Side-chain substitutions in a minibinder for a SWIM-type domain-containing protein

A phenylalanine projects from a helix of the target, a SWIM-type domain-containing protein from Boreoeutheria, with a hydrophobic patch beside it and acidic residues and a loop around the edges. The binder modelled against this site is a helical minibinder of 93 residues. Every structure and binding outcome here is a prediction drawn from a computed interface, not a measurement.

Target sequence: MAVAARALTLPAVVEELLSEMAAAARDGAPIPDEHLLSLKFVFGSSAVQALDLVDRQSVTLISSPSGRRVYQVLGSSGRTYVCLASCHYCSCPAFAFSVLRKGDSLLCKHLLAVYLSQVMRTCQHLSVSDKQLTDVLLMEKTQEAS

Starting binder sequence: SRIEREIERLAKRIKAFVKFTKLIIRYNKQGAFSDKAMRILLKRIRISDREFTADMKIVRRKSKGNPKAQEKLAYADALFVEFKELKAYIENN

A model of the two together, with the target as the first chain:
């Protein structure tokens, strides 16, 4: 994961927005209009798409006994993508092209959906063996057509 | 009325963006942004400026001859002026 191991640091203003959203979400309240508007300001259409992924419960946290954690996001096409939130990485083409190569976007919609799921505490959880987690990562390599 | 609700929704959008642009300015003064992050954020500000400009033009036209709409429009216009000032500040710094 050489190129993707350099996780993009979220701009501080985005981290503050996510923190404010997390505070508002602690009572189970819906996303305030102000936060939704701020997300759309920063991320454009990707914000709407990321919220749709969250609403569809498309984000799953996969964890194993070794302490490894990966997120799996089911895209609208039926393909799954792996996100490593700790290093701000997603295996999708938009992350590679728009985030890393062109630098035109702060996040892809899948990685944004992961962060929103964490903030809103809506992420599905799946506990697996260490071997099963490795299999998930190996299937992702095959899907990327390495 | 319908136009009054349109203006209220627009003002709410502009107000949120004014607040967020002020946060961007604060963090930029602290040196918190990379050149890449700042370029992306400025692009978003410029897109929003074009959208607000178009929406303000529409609501000004629809509000002619409607005193209650004109009162709400004055509020939205003040927010839009503030947004333009913040955008200009970022572009010069």
């Amino acid at each position: 994961m050489a190129v993707a191991a350099r996780a993009l640091t979220l701009p501080a203003v985005v981290e503050e927005l996510l923190s404010e959203m997390a505070a508002a979400a602690r009572d189970g309240a819906p996303i305030p209009d102000e936060h939704l508007l701020s997300l759309k300001f920063v991320f454009g259409s990707s914000a709407v798409q990321a919220l749709d992924l969250v609403d569809r419960q498309s984000v799953t946290l996969i964890s194993s006994p070794s302490g490894r954690r990966v997120y799996q996001v089911l895209g609208s096409s039926g393909r799954t993508y792996v996100c490593l939130a700790s290093c701000h990485y997603c295996s999708c083409p938009a992350f590679a092209f728009s985030v890393l190569r062109k630098g035109d976007s702060l996040l892809c919609k899948h990685l944004l959906a992961v962060y929103l799921s964490q903030v809103m505490r809506t992420c599905q959880h799946l506990s697996v063996s260490d071997k099963q987690l490795t299999d998930v990562l190996l299937m992702e390599k095959t899907q990327e057509a390495s | 009325s319908r136009i009054e609700r349109e203006i209220e929704r627009l003002a709410k959008r502009i107000k949120a963006f004014v607040k967020f642009t002020k946060l961007i300015i604060r963090y930029n003064k602290q040196g918190a942004f990379s050149d890449k992050a700042m370029r992306i954020l400025l692009k978003r500000i410029r897109i929003s400026d074009r959208e607000f400009t178009a929406d303000m033009k529409i609501v000004r036209r629809k509000s002619k001859g409607n005193p209650k709409a004109q009162e709400k429009l004055a509020y939205a216009d003040a927010l839009f002026v503030e947004f333009k000032e913040l955008k200009a500040y970022i572009e010069n710094n």

The phenylalanine is target F41. In the starting design, the binder's first helix lies across it and across target V13, L37 and V42, forming salt bridges with target E16, D33 and E34. The second helix also meets F41 and reaches the target loop from G103 to L106. Each variant is made from, and compared with, the baseline, meaning the best design so far, which at first is the starting design.

Binder K12, on the first helix, forms a salt bridge with target D33, and K12→W exchanges its charge for a large aromatic ring. Predicted affinity falls, and the substitution is dropped. The variant has no reliably modelled position on the target, so the cause can only be inferred, but tryptophan cannot pair with an aspartate as lysine does.

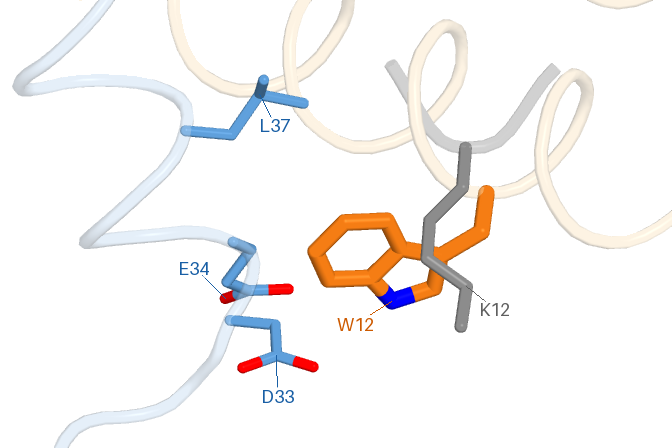
K12→W beside target D33, E34 and L37, with the old side chain in gray, the new one in orange and target residues in blue. The close-ups each come from a single predicted structure, whose polar contacts are dashed; a bond that most other predictions lack is treated as absent in the text.

A turn further along, A16→L enlarges a binder alanine that rests against target L37. Predicted affinity falls sharply, so alanine stays. The leucine's contacts are uncertain. The two helices may approach so closely here that a longer side chain pushes them apart, however well its hydrophobic character matches L37.

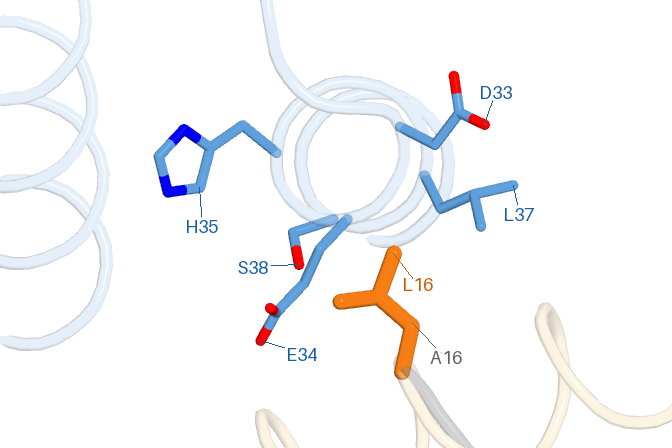
A16→L laid onto the baseline pose, near target E34, L37 and S38.

On the binder's second helix, R39 donates a hydrogen bond to the backbone of target G103. With R39→Q, predicted affinity falls steeply, and the baseline is unchanged. No dependable arrangement of the complex emerges. Glutamine can also donate hydrogen bonds, so the likelier shortfall is in reach or in positive charge near target D104.

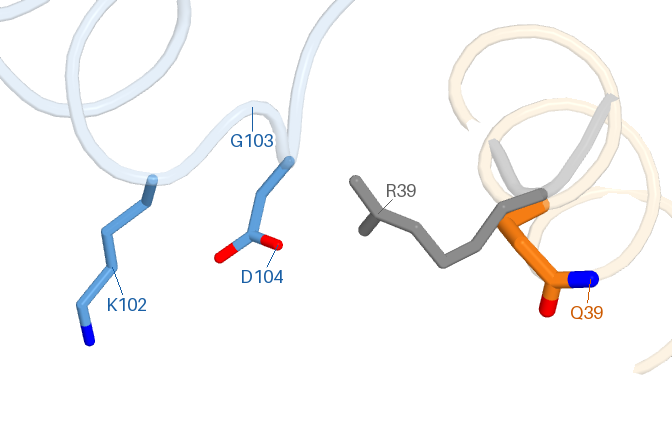
R39→Q laid onto the baseline pose, beside target K102, G103 and D104.

Y27→K replaces a first-helix tyrosine that covers target A12, V13 and E16 and hydrogen-bonds to E16. The result is a fall in predicted affinity, and tyrosine is retained. Where the lysine would sit is unclear. It could in principle pair with the glutamate, but a flexible chain is probably a poor replacement for a ring that provides both a broad surface and a polar contact.

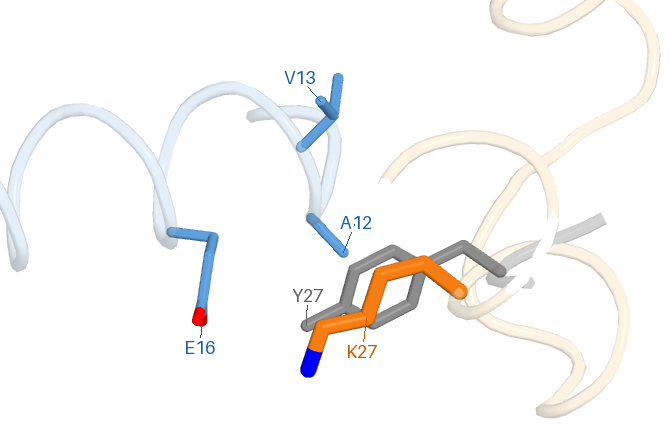
Y27→K with target A12, V13 and E16.

Binder F20 reaches from the first helix into the hydrophobic patch, among target V13, L17, S38, F41 and V42. F20→W makes its ring larger. Predicted affinity falls, and the variant is set aside. The model cannot place it with confidence, though a plausible reading is that the indole is too bulky for this enclosed spot.

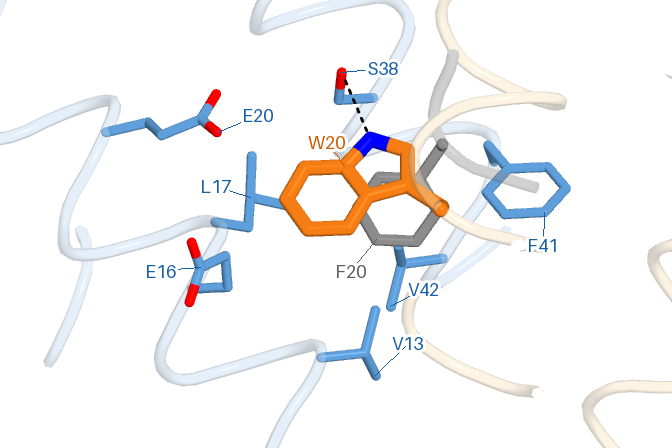
F20→W among target V13, L17, S38, F41 and V42.

S48→W puts a tryptophan on the second helix, where the binder's serine touches target F41. Here predicted affinity falls, leaving serine in place. There is no trustworthy pose in which to look for stacking between the rings, and the added bulk may simply crowd F41.

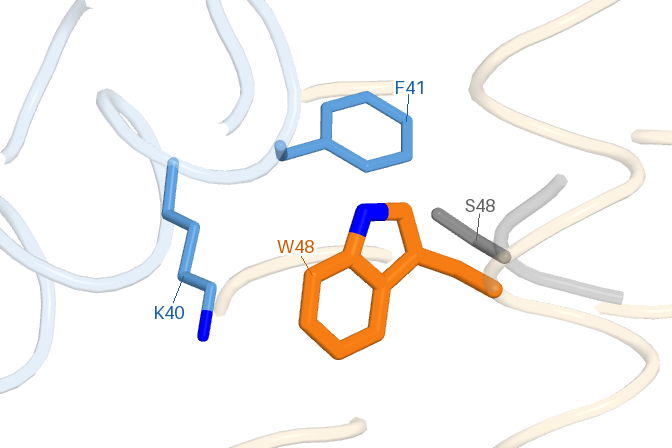
S48→W next to target K40 and F41.

Binder R44, also on the second helix, hydrogen-bonds to the backbone of target K40 and F41 and leans against V42. R44→G removes the side chain entirely. Predicted affinity falls a long way, and arginine is kept. The variant's binding geometry is unresolved. Arginine appears to cap the exposed carbonyls at the end of the target helix, a role that glycine cannot fill.

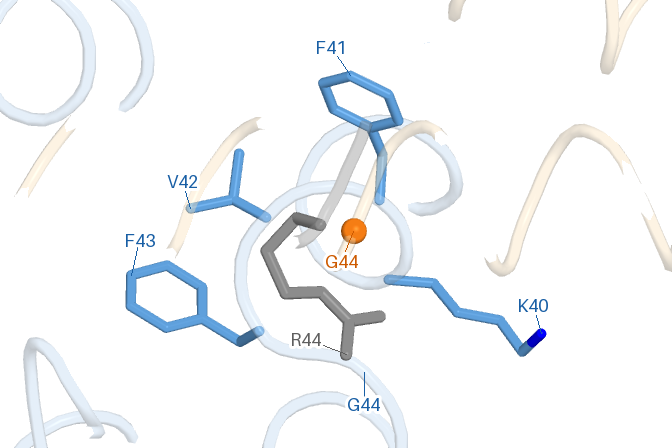
R44→G with the target stretch from K40 to G44.

S48→G takes away the small binder side chain that touches target F41. Predicted affinity is essentially unchanged, and the baseline keeps its serine. Glycine makes no lasting contact with the target, and binder R44 loses its hydrogen bond to the backbone of target K40. Taken with the tryptophan variant, this suggests that position 48 contributes little directly but has limited room.

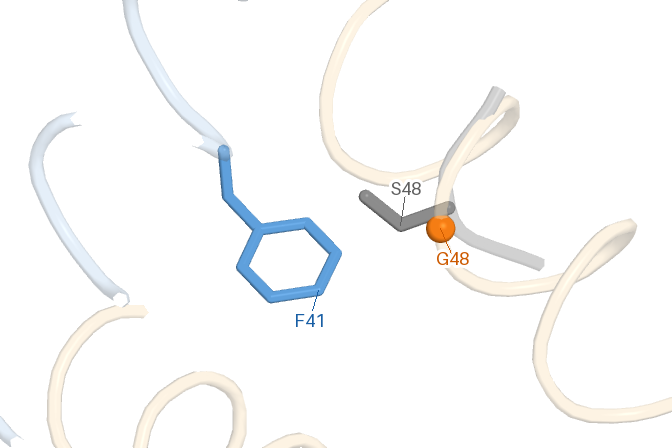
S48→G beside target F41.

Back on the first helix, R26→N substitutes a short neutral amide for an arginine that forms a salt bridge with target E16. Predicted affinity falls, so the substitution goes no further. The new contacts cannot be read reliably, but asparagine presumably lacks both the charge and the length to hold this glutamate.

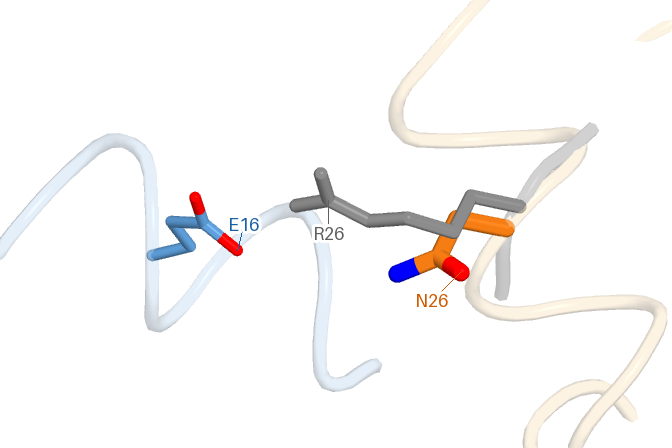
R26→N with target E16.

Binder I40 sits on the second helix against target loop residues D104, S105 and L106. I40→F keeps the position hydrophobic while changing its size and shape. A large fall in predicted affinity follows, and isoleucine remains. The complex does not settle into a credible pose, perhaps because the loop cannot accommodate a rigid ring where it takes a compact, branched side chain.

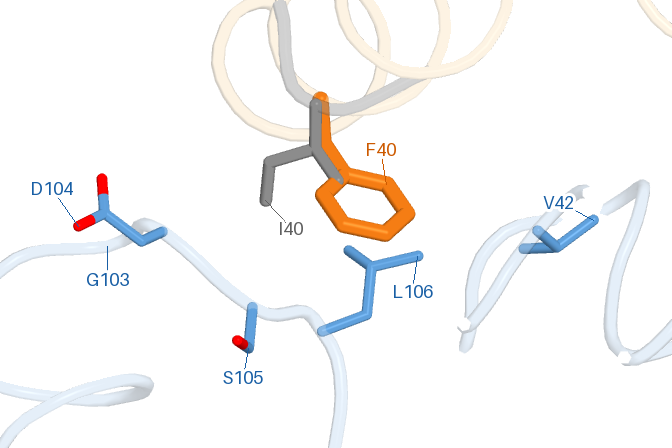
I40→F near target V42 and the loop from G103 to L106.

R44→Y places a ring and a hydroxyl where the binder's arginine bonds to the backbone of target K40 and F41 and touches V42. Predicted affinity falls sharply, and the variant is discarded. Its placement is uncertain, but the comparison with glycine suggests that filling the space is not enough. Tyrosine lacks the charge and the spread of hydrogen-bond donors that suit arginine to backbone carbonyls.

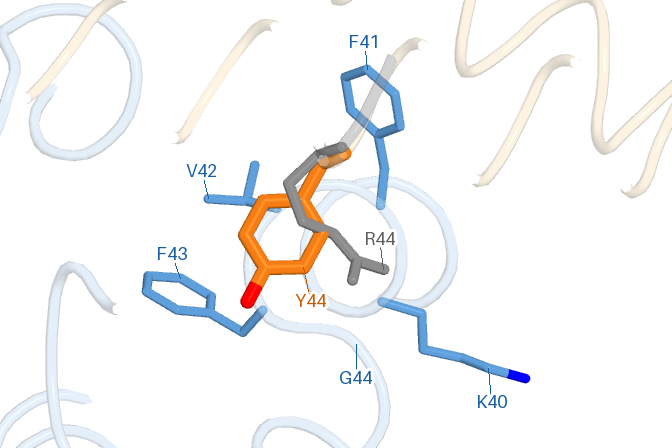
R44→Y laid onto the baseline pose, with target K40, F41 and V42.

F20→S puts a small polar residue in place of the binder ring surrounded by target V13, L17, S38, F41 and V42. Predicted affinity falls, and the baseline stands. No firm picture of the serine's contacts is available. It probably leaves the hydrophobic patch poorly covered, a different problem from the crowding suspected with tryptophan.

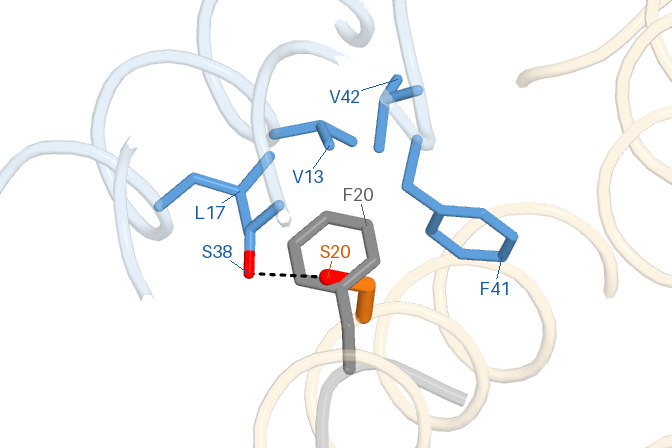
F20→S among target V13, L17, S38, F41 and V42.

R44→P brings proline into the second helix, replacing the arginine that engages the target backbone at K40 and F41. Predicted affinity falls steeply, and arginine again stays. The model offers no convincing complex. Proline may distort the binder helix, but since glycine and tyrosine also cost a great deal, loss of the arginine's interactions is the simplest shared explanation.

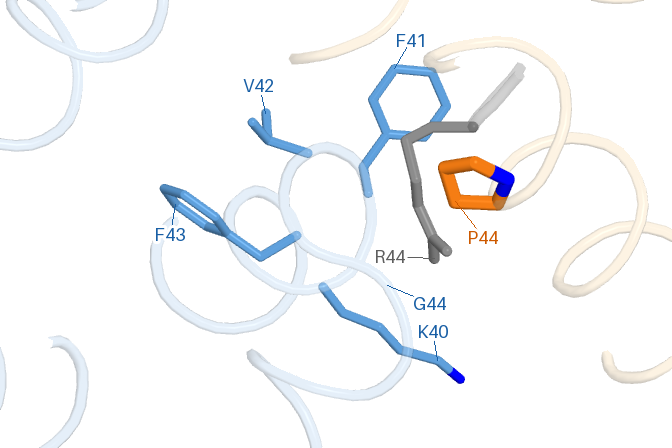
R44→P beside target residues K40 to G44.

Binder K19, on the first helix, lies against target E34 and forms a salt bridge with it. K19→S shortens and neutralizes that side chain. The fall in predicted affinity is large, so lysine is retained. With the variant's pose in doubt, the likely reason is that serine cannot reach or complement the acidic edge of the site.

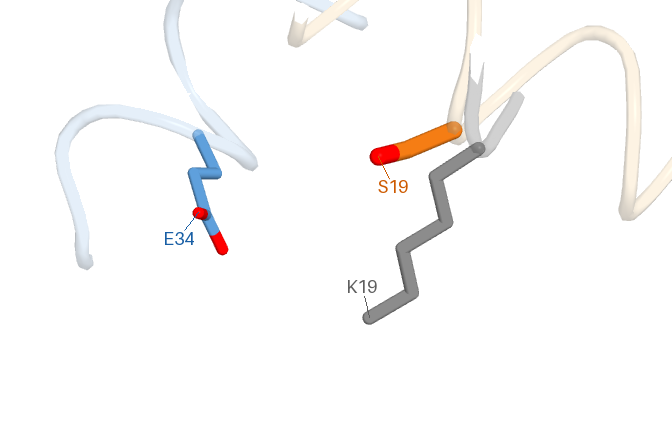
K19→S with target E34.

F20→I trades the binder ring that contacts target V13, L17, S38, F41 and V42 for a smaller, branched hydrocarbon. Predicted affinity rises sharply, and this variant becomes the baseline. Isoleucine touches target V13, S38 and F41, and no longer L17 or V42, so the gain does not come from touching more of the target. Alongside tryptophan and serine, it points to fit: a medium aliphatic residue may cover the patch while letting the helix seat more comfortably than an aromatic one does.

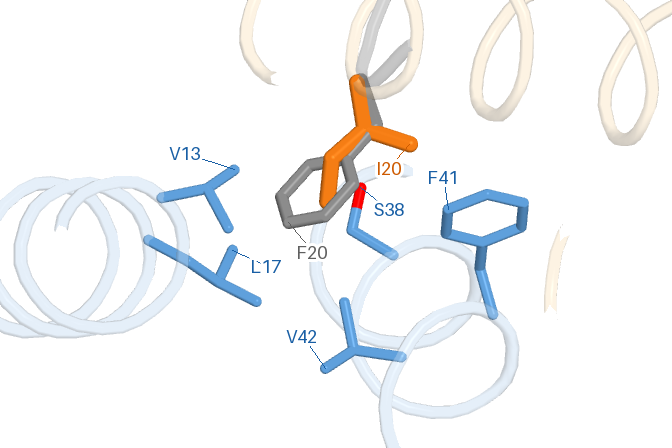
F20→I among target V13, L17, S38, F41 and V42.

In the loop after the binder's first helix, F33 contacts target P11 and V13. With F33→L, predicted affinity rises, and the substitution is carried forward alongside I20. Leucine keeps the contact with P11 but not the one with V13. The contacts alone do not explain the gain, although a smaller side chain may be easier to fit against the proline.

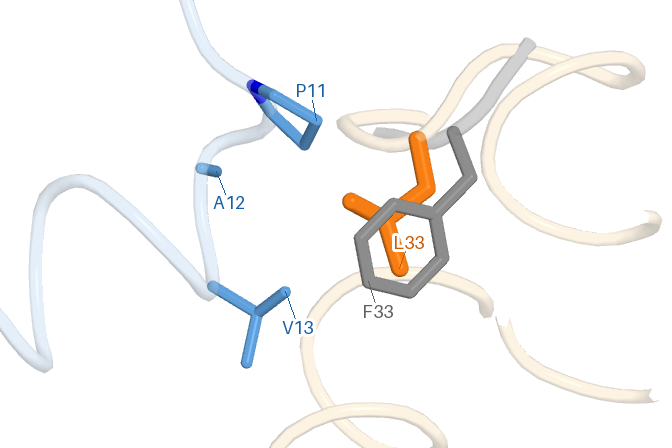
F33→L near target P11, A12 and V13.

R9→F changes a residue early in the binder's first helix that has no persistent contact with the target. Predicted affinity holds about level, and the substitution is not adopted. The phenylalanine reaches target L37, while binder I24 loses contact with target F41. The gain at the edge and the loss at the center may offset each other, or both may matter little.

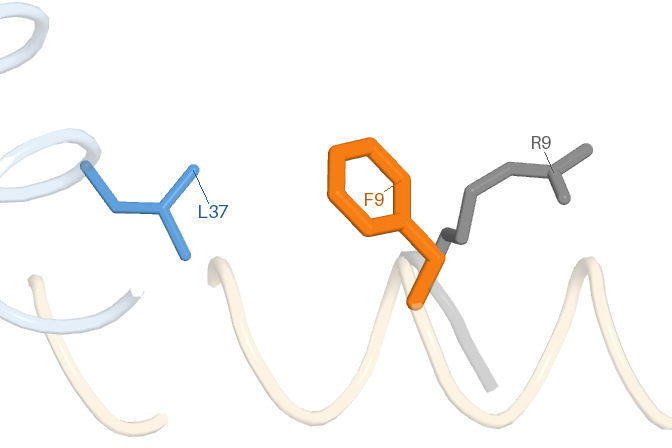
R9→F beside target L37.

Binder F17, on the first helix, lies against target L37 and F41, and F17→G removes its side chain. Predicted affinity rises, and glycine joins the baseline. G17 only grazes F41, but contacts shift elsewhere. Binder F52 now meets target F41, binder L33 reaches target V13, and binder K19 gains a salt bridge with target E20 while ceasing to rest against E34. Binder K12 loses its salt bridge with target D33, and binder R13 its contact with target L37. Removing the ring plausibly lets the binder settle differently around F41, enough to outweigh glycine's usual cost in a helix.

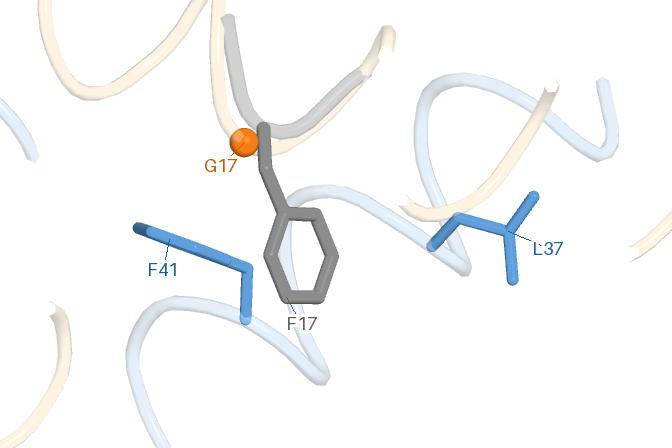
F17→G with target L37 and F41.

The best design overall is F17→G/F20→I/F33→L. Its predicted affinity is far above that of the starting design, and its interface is modelled with confidence.

Final binder sequence: SRIEREIERLAKRIKAGVKITKLIIRYNKQGALSDKAMRILLKRIRISDREFTADMKIVRRKSKGNPKAQEKLAYADALFVEFKELKAYIENN

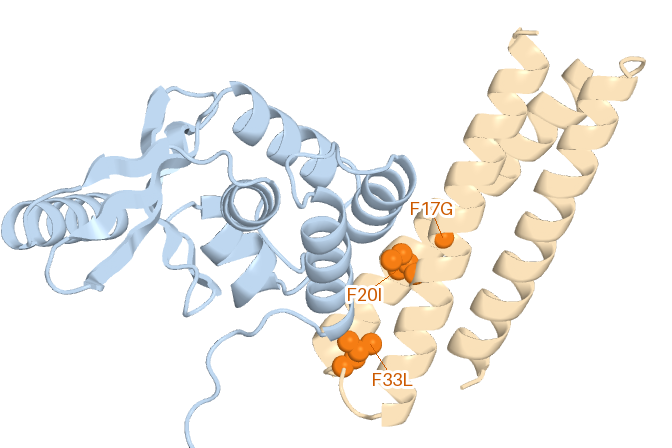
The whole final complex, with the target in pale blue, the binder in pale orange and the side chains that differ from the start as orange spheres.

The predictions favor a binder that covers the target's hydrophobic patch without crowding it. That means isoleucine at binder position 20, against target S38, F41 and V42, leucine at 33, against target P11 and V13, and isoleucine at 40, along the target loop. They favor alanine at 16, facing target L37, and glycine over phenylalanine at 17. In the best design, binder I45, S48, F52 and F83 also surround target F41, although of these only position 48 is varied.

Around that core, the predictions favor long, positively charged binder side chains: R44 for the target backbone at K40 and F41, R26 for target E16, and K19 for the acidic edge at E20 or E34. Binder Y27 adds both a ring over target A12 and V13 and a hydrogen bond to E16. Binder K12 and R39 are preferred to their replacements in the starting design, though neither has a steady target contact in the final one. The changes to avoid, by these predictions, are removing those charges or the tyrosine, adding bulk at binder positions 16, 20, 40 or 48, and putting a small polar residue at position 20.